Substitutions in a minibinder against a Planomonospora MazEF toxin

The target is the mRNA-degrading endonuclease toxin of the MazEF toxin-antitoxin module from Planomonospora.

Target sequence: MTGPAPRFGDVWTIKHSLVLPPEPRLIVSADDFNEEFRVILTARIKDVDLPEDELTEPIRGYGAALLYMIEWLPRTALHELVTAVPADRHDLLGQRLRLAFGP

Starting binder sequence: SVEEEFEKAKTDDEIQEHFDAIQAMLVKAALSKALDVDKFFEAFLSYKFAFRYARENGDDELRELVLREYREYISTPEAKEFYRELYRVN

Folding the sequences together gives this model.
Amino acid sequence: MTGPAPRFGDVWTIKHSLVLPPEPRLIVSADDFNEEFRVILTARIKDVDLPEDELTEPIRGYGAALLYMIEWLPRTALHELVTAVPADRHDLLGQRLRLAFGP
Amino acid sequence: SVEEEFEKAKTDDEIQEHFDAIQAMLVKAALSKALDVDKFFEAFLSYKFAFRYARENGDDELRELVLREYREYISTPEAKEFYRELYRVN
Repeated sequence: MTGPAPRFGDVWTIKHSLVLPPEPRLIVSADDFNEEFRVILTARIKDVDLPEDELTEPIRGYGAALLYMIEWLPRTALHELVTAVPADRHDLLGQRLRLAFGP
Repeated sequence: SVEEEFEKAKTDDEIQEHFDAIQAMLVKAALSKALDVDKFFEAFLSYKFAFRYARENGDDELRELVLREYREYISTPEAKEFYRELYRVN
């Protein structure tokens, strides 16, 4: 295990063994979960100019994270920390993520 | 076996279903701490993501390369042993 566990709200690129464009991912699993387990939850980020709503998080310089496009990744798939959601947005982000789990 | 299950997948949707099923087993094994999946999960995802990229972009050349490389990967002795253990713990 190398380096610290990824943190909620961080944006990482992922490793590729084939030649593919870099793809950033927003970490949406909790800090304690990321420390404990070797898999994490991420939201896909698209290079789009979408209006912010309850299903997106704007990622400056990268587009928007799509909170309905969640994928599991092993921690070892993460390559480079490239940016992060500002801390003062973390509560809102968490709120929006929990929307899908209702009631 | 993973090789037998993969050979049953003929359409892109069936191939995607195969990748999704393998990922579900990998995630379950990791969360239950039943098996150390790190090396093979990372390798597996390279194929899954490349296949998705090829589908999304209509890149038939990349698609065929990815599937050939994946078939070779799951046929190696190390991968065969890992996927046997993965099936056993699931």

All structures and outcomes are computed rather than measured, with the effect of each change inferred from a predicted interface.

The first variant makes L45V, D59N and Y83F in the binder, and the modelled interface improves. On helix 3, L45 lies against target L73 and P74, while the shorter valine keeps only P74. Positions 59 and 83 have no steady target contact before or after. Other contacts fall away, including a hydrogen bond from binder S46 to target S17, so the contacts do not explain the gain. This variant becomes the working design.

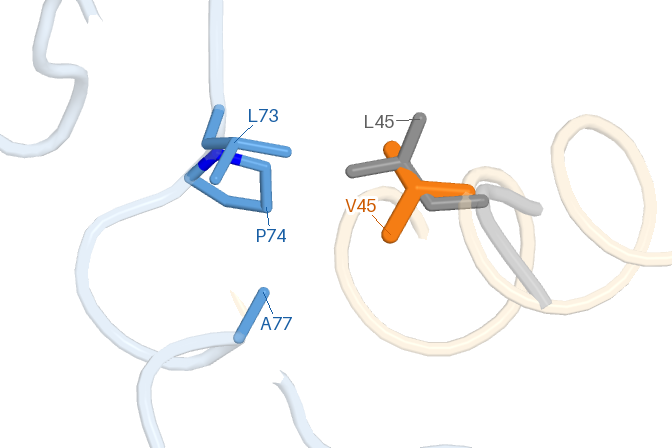
L45V beside target L73, P74 and A77, with the old side chain gray, the new one orange and target residues blue. Each close-up shows one of several predicted models, with close polar atoms joined by dashes; the description keeps to bonds found in a majority of the models.

K33R, E42Q, V45M and F49S together are predicted to be strongly deleterious. Binder R33 keeps the salt bridge to target E36 but leaves F37, and Q42 trades a salt bridge to target K15 for a hydrogen bond to the T76 backbone. M45 reaches further across the target, whereas S49 gives up the phenylalanine's contact with target I14 and L73. The lost hydrophobic cover and charge pairing may outweigh the additions.

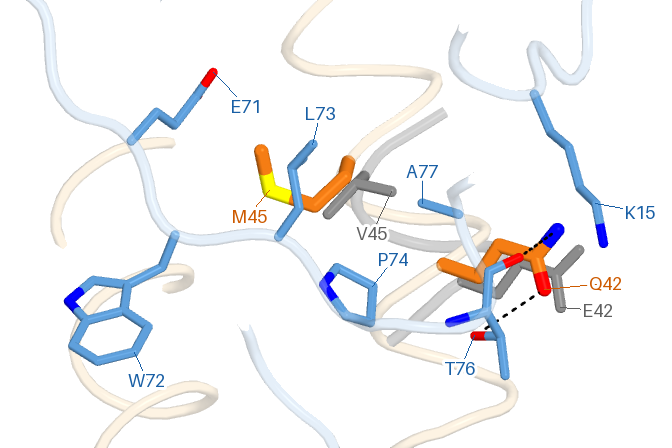
E42Q and V45M with target K15, E71, L73, P74 and T76.

With E42L, S46Q and R52Y, all on helix 3, the modelled interface deteriorates. L42 still touches target K15 but cannot pair with its charge, and Q46, like the serine, only grazes the target. Y52 has no steady contact, where arginine formed a salt bridge with target E71. Binder K48 picks up E71, apparently without making up for the losses, which include the bridge from binder E56 to target R44.

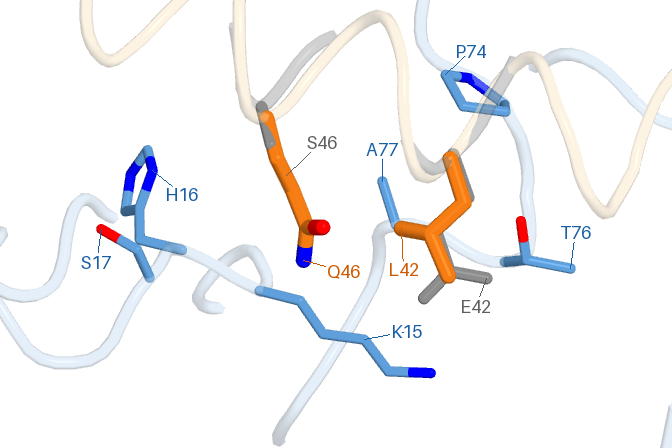
E42L and S46Q with target K15, H16, S17, T76 and A77.

The next variant carries K33Q, Y53D and L62E, and the modelled interface deteriorates sharply. In the binder loop after helix 2, K33 pairs with target E36 and rests against F37, but glutamine only brushes them. D53 keeps target L20 and loses P21, while position 62 stays marginal. Placing carboxylates near this hydrophobic target loop plausibly adds to the cost of the missing salt bridge.

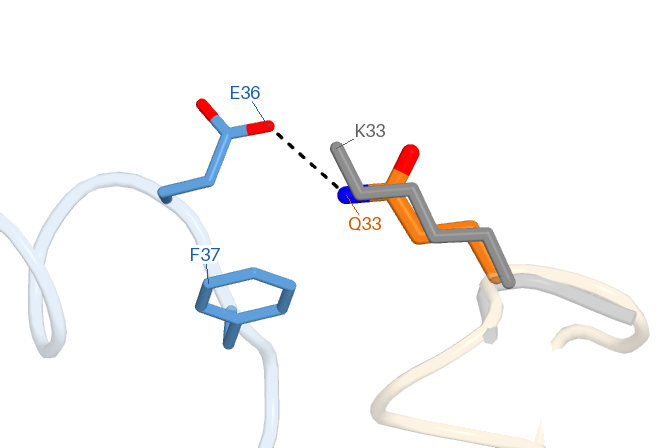
K33Q with target E36 and F37.

Combining K33E, R52F and Y53F is predicted to be highly deleterious. The binder cannot be placed reliably, so only the old contacts offer clues. E33 would face the like charge of target E36, and F52 could not form the salt bridge to target E71. Y53F removes just a hydroxyl beside target L20 and P21, and its share is unknown.

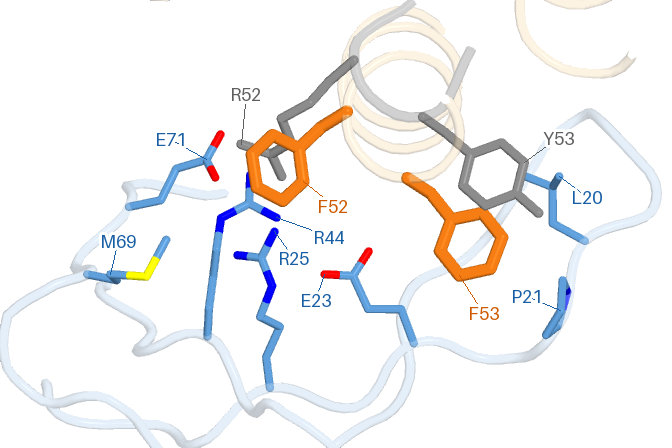
R52F and Y53F with target L20, P21, R25, R44 and E71.

Q23W, F41K, S46Y and Y53W bring a large deterioration in the modelled interface, and the binding arrangement becomes uncertain. F41K would put a charge where the ring meets hydrophobic target V39 and P74. Q23W replaces the helix 2 amide that hydrogen-bonds to the backbone of target W72. The larger rings at 46 and 53 might also crowd the target loop running from K15 to P21.

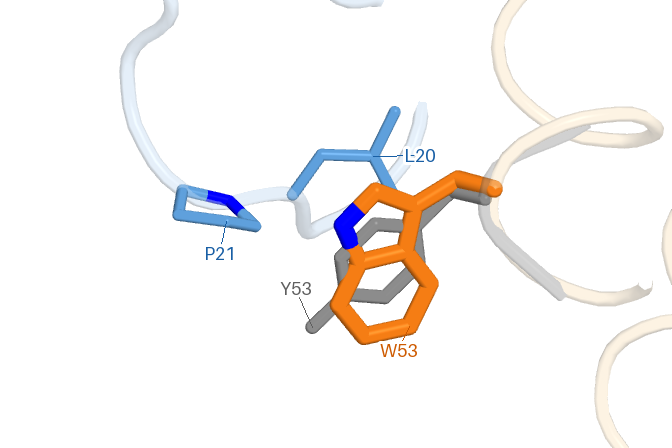
Y53W, laid onto the working design's pose, with target L20 and P21.

A variant with Q23W, R52S and Y53W is predicted to be strongly deleterious. No dependable complex emerges, even with binder F41 and S46 intact. Serine is neutral and probably too short to reach target E71 as arginine does. The tryptophans, which replace residues touching target W72, L20 and P21, are shared with the previous variant, but neither is tested alone.

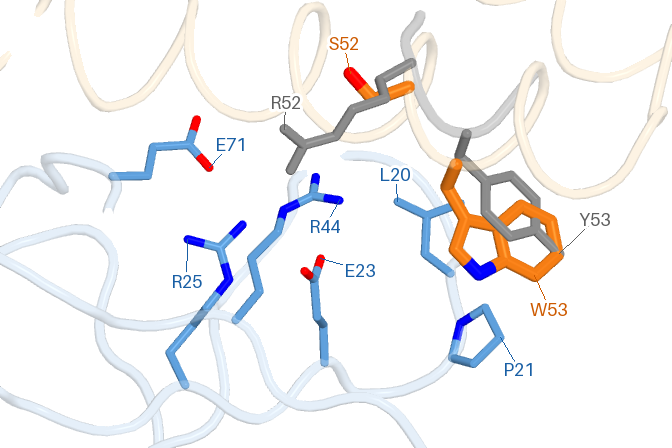
R52S and Y53W with target L20, P21, R44 and E71.

R52Q, Y53F and L62I are predicted to be deleterious as a set. Q52 only skims target E71 in place of the salt bridge. F53 holds target L20 but lets go of P21, and I62 on helix 4 loses the leucine's faint contact with L20. Removing arginine should relieve repulsion from target R25 and R44, so the result suggests that its pairing with E71 may be worth that cost.

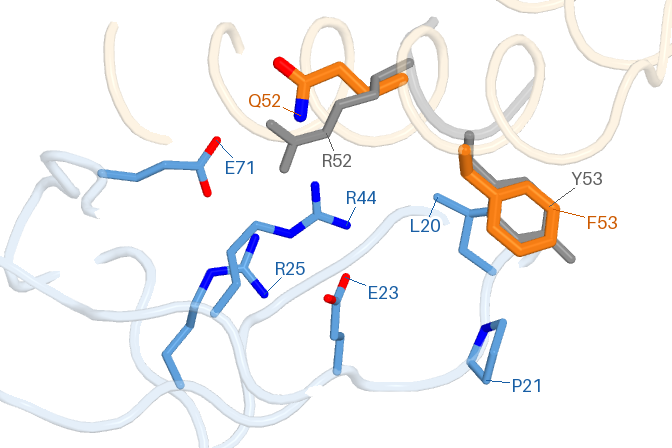
R52Q and Y53F with target L20, P21, R25, R44 and E71.

With F41T, E42P and R52K, the modelled interface deteriorates severely, and the binder's position is unresolved. Threonine offers much less surface to target V39 and P74 than phenylalanine. Proline removes the charge that pairs with target K15 and may distort helix 3. Lysine preserves the positive charge at 52, but in this company its suitability cannot be judged.

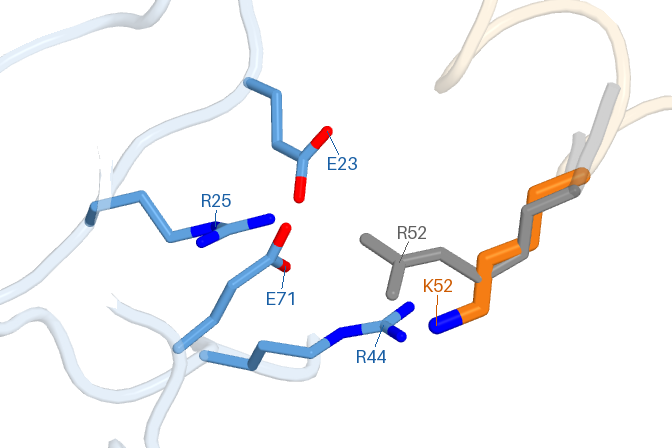
R52K with target E23, R25, R44 and E71.

The substitutions D38N, S46F and E56H are predicted to be highly deleterious, and the new contacts cannot be read with confidence. In the working design, D38 and E56 sit toward opposite ends of helix 3 and form salt bridges with target R38 and R44, respectively. Removing those negative charges may loosen the helix from the target, while F46 adds bulk near target S17.

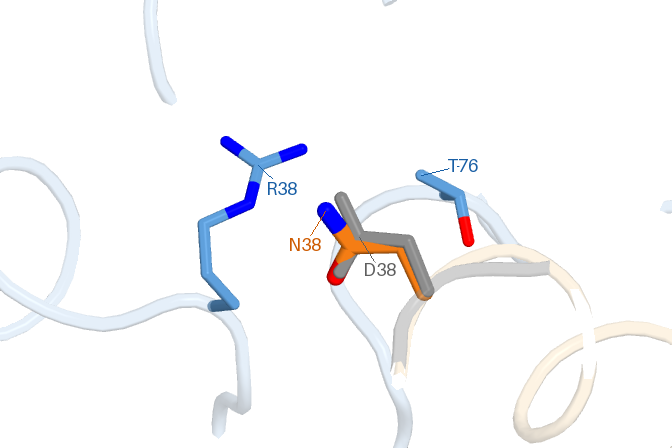
D38N, laid onto the working design's pose, with target R38 and T76.

Next come V27I, L31V, R52Q and Y53I, and the modelled interface deteriorates greatly. The prediction settles on no reliable placement. On helix 2 of the working design, L31 nestles among target F33, F37, V39 and W72, with V27 also against W72. A shorter valine at 31 may underfill this aromatic patch, though the simultaneous loss of the charge at 52 and the ring at 53 could matter as much.

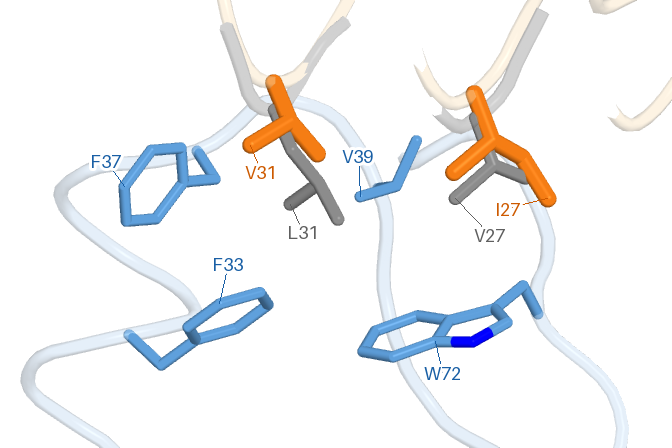
L31V and V27I with target F33, F37, V39 and W72.

K33S, D38Y and Y53M are jointly predicted to be strongly deleterious, leaving the geometry of the complex in doubt. Serine and tyrosine cannot reproduce the salt bridges from binder K33 to target E36 and from binder D38 to target R38, which may be the main cost. Methionine also replaces the flat ring against target L20 and P21 with a flexible chain.

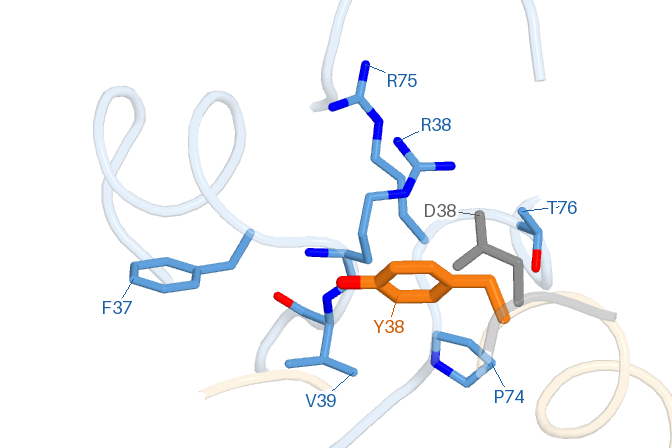
D38Y, laid onto the working design's pose, with target F37, R38, V39 and T76.

L26M, F49I and A50G are predicted to be beneficial together. On helix 3, I49 touches target H16 where phenylalanine met I14 and L73. G50 only grazes target L20, and position 26 has no steady contact either way. Nearby, binder V45 gains target L73, and S46 recovers its hydrogen bond to target S17. Smaller residues at 49 and 50 may let the helix seat better, though no substitution is isolated. All three join the working design.

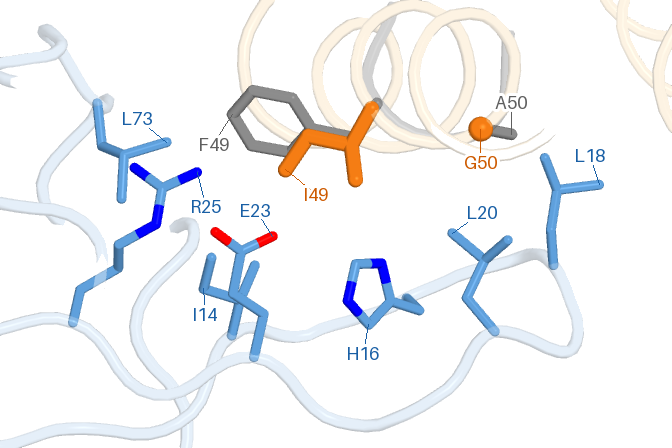
F49I and A50G with target I14, H16, L18, L20 and L73.

On that background, with Q23A, Y53H, E72K and Y87R, the modelled interface improves. H53 rests against target P21, as tyrosine does in the working design. Binder Q23 by now only brushes target W72, so alanine gives up little. Binder positions 72 and 87, on helices 4 and 5, make no steady target contact before or after. The contacts leave the gain unexplained. All four substitutions are carried forward.

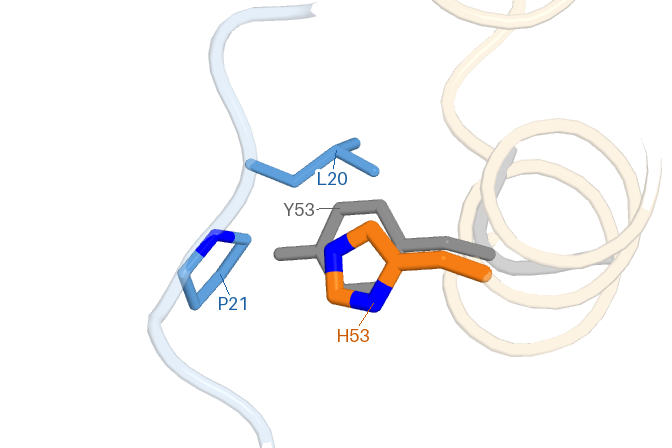
Y53H with target L20 and P21.

A variant bearing D38E, F41M and N90Q is predicted to be deleterious. Binder E38 keeps the salt bridge to target R38, and position 90 has no steady contact. M41 stays on target P74 but exchanges V39 for W72. Elsewhere, I49 loses the contact it now has with target I14, and R52 loses a salt bridge to target E23. Even conservative changes early in helix 3 may therefore disturb the fit further along.

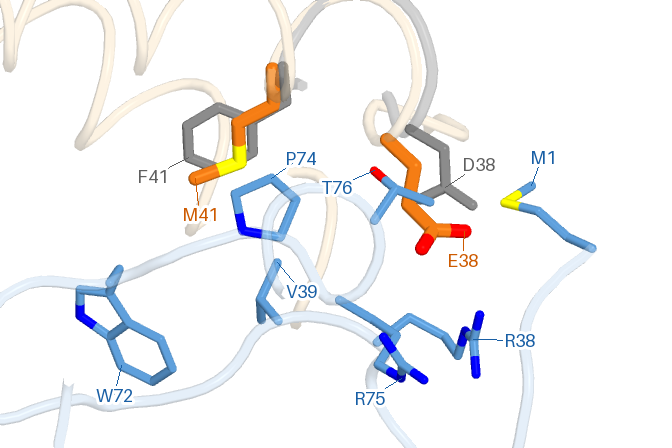
D38E and F41M with target R38, V39, W72, P74 and T76.

Under K33I, D38H, F41W and H53M, the modelled interface deteriorates sharply. I33 loses target E36 and F37, and H38 replaces the salt bridge to target R38 with a hydrogen bond to its backbone. W41 adds target W72 and L73, and M53 adds target L20, but binder A30 and L31 lose target V39 and W72, respectively. The indole may be displacing helix 2, compounding the loss of charge pairs.

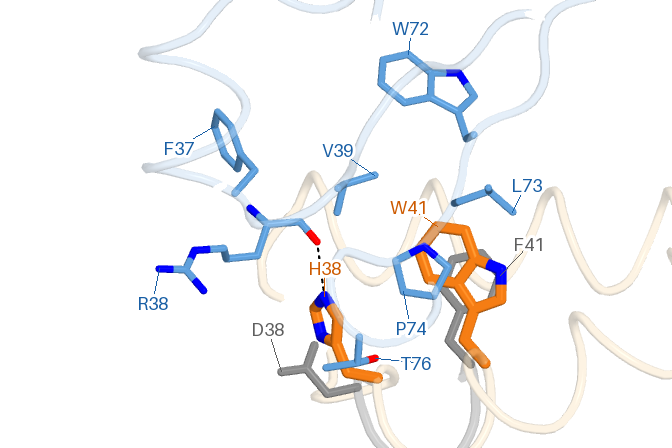
F41W and D38H with target R38, V39, W72, L73 and P74.

D38Q, E42S and E69W are predicted to be highly deleterious, with no trustworthy binding geometry. The first two remove the carboxylates that pair with target R38 and K15 and flank target T76, a likely source of the loss. E69 on helix 4 scarcely reaches target L18, so the tryptophan's part is unclear.

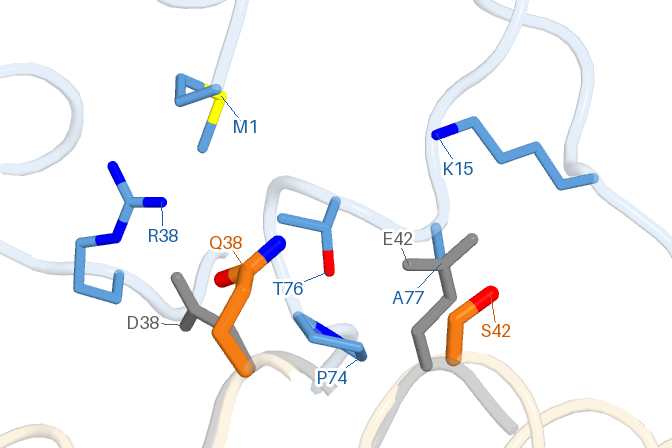
E42S and D38Q, laid onto the working design's pose, with target K15, R38 and T76.

The best design carries Q23A, L26M, L45V, F49I, A50G, Y53H, D59N, E72K, Y83F and Y87R. Its interface is confidently predicted and is modelled as far better than that of the start.

Final binder sequence: SVEEEFEKAKTDDEIQEHFDAIAAMMVKAALSKALDVDKFFEAFVSYKIGFRHARENGNDELRELVLREYRKYISTPEAKEFFRELRRVN

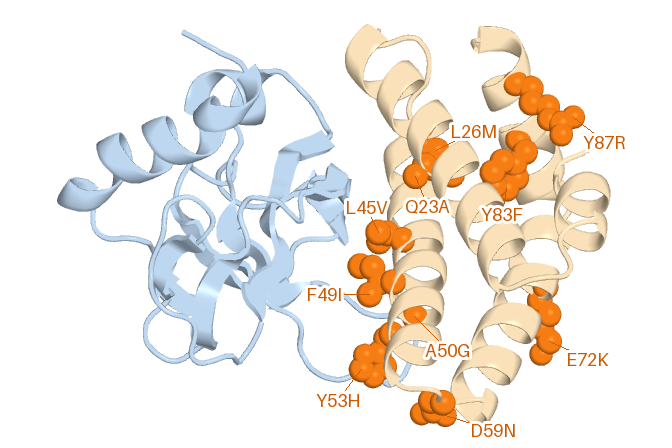
The final complex, with the target pale blue, the binder pale orange and side chains that differ from the start as orange spheres.

The predictions favor a hydrophobic centre bordered by matched charges, although every variant changes several residues, so the preference at any one position is an inference. In the centre, binder V27, A30 and L31 cover the target patch of F33, F37, V39 and W72, while F41 spans target V39 and P74. Medium-sized aliphatic residues suit 45 and 49, against target P74 and I14. Along the target's loop, the favored arrangement has a small serine at 46 hydrogen-bonding to S17, histidine at 53 against P21, and binder L62 and V66 against L20 and L18.

Around this centre, the predictions favor positive binder residues at 33 for target E36, at 48 for target E71 and at 52 for target E23 and E71. They favor acidic ones at 38, 42 and 56 for target R38, K15 and R44, respectively. Every variant that replaces binder K33, D38, F41, E42, S46 or R52 fares worse in the predictions. The changes to avoid appear to be neutralizing or reversing the paired charges, shortening L31, putting polar residues at 41 or 49, and adding bulk at 23, 41 or 46.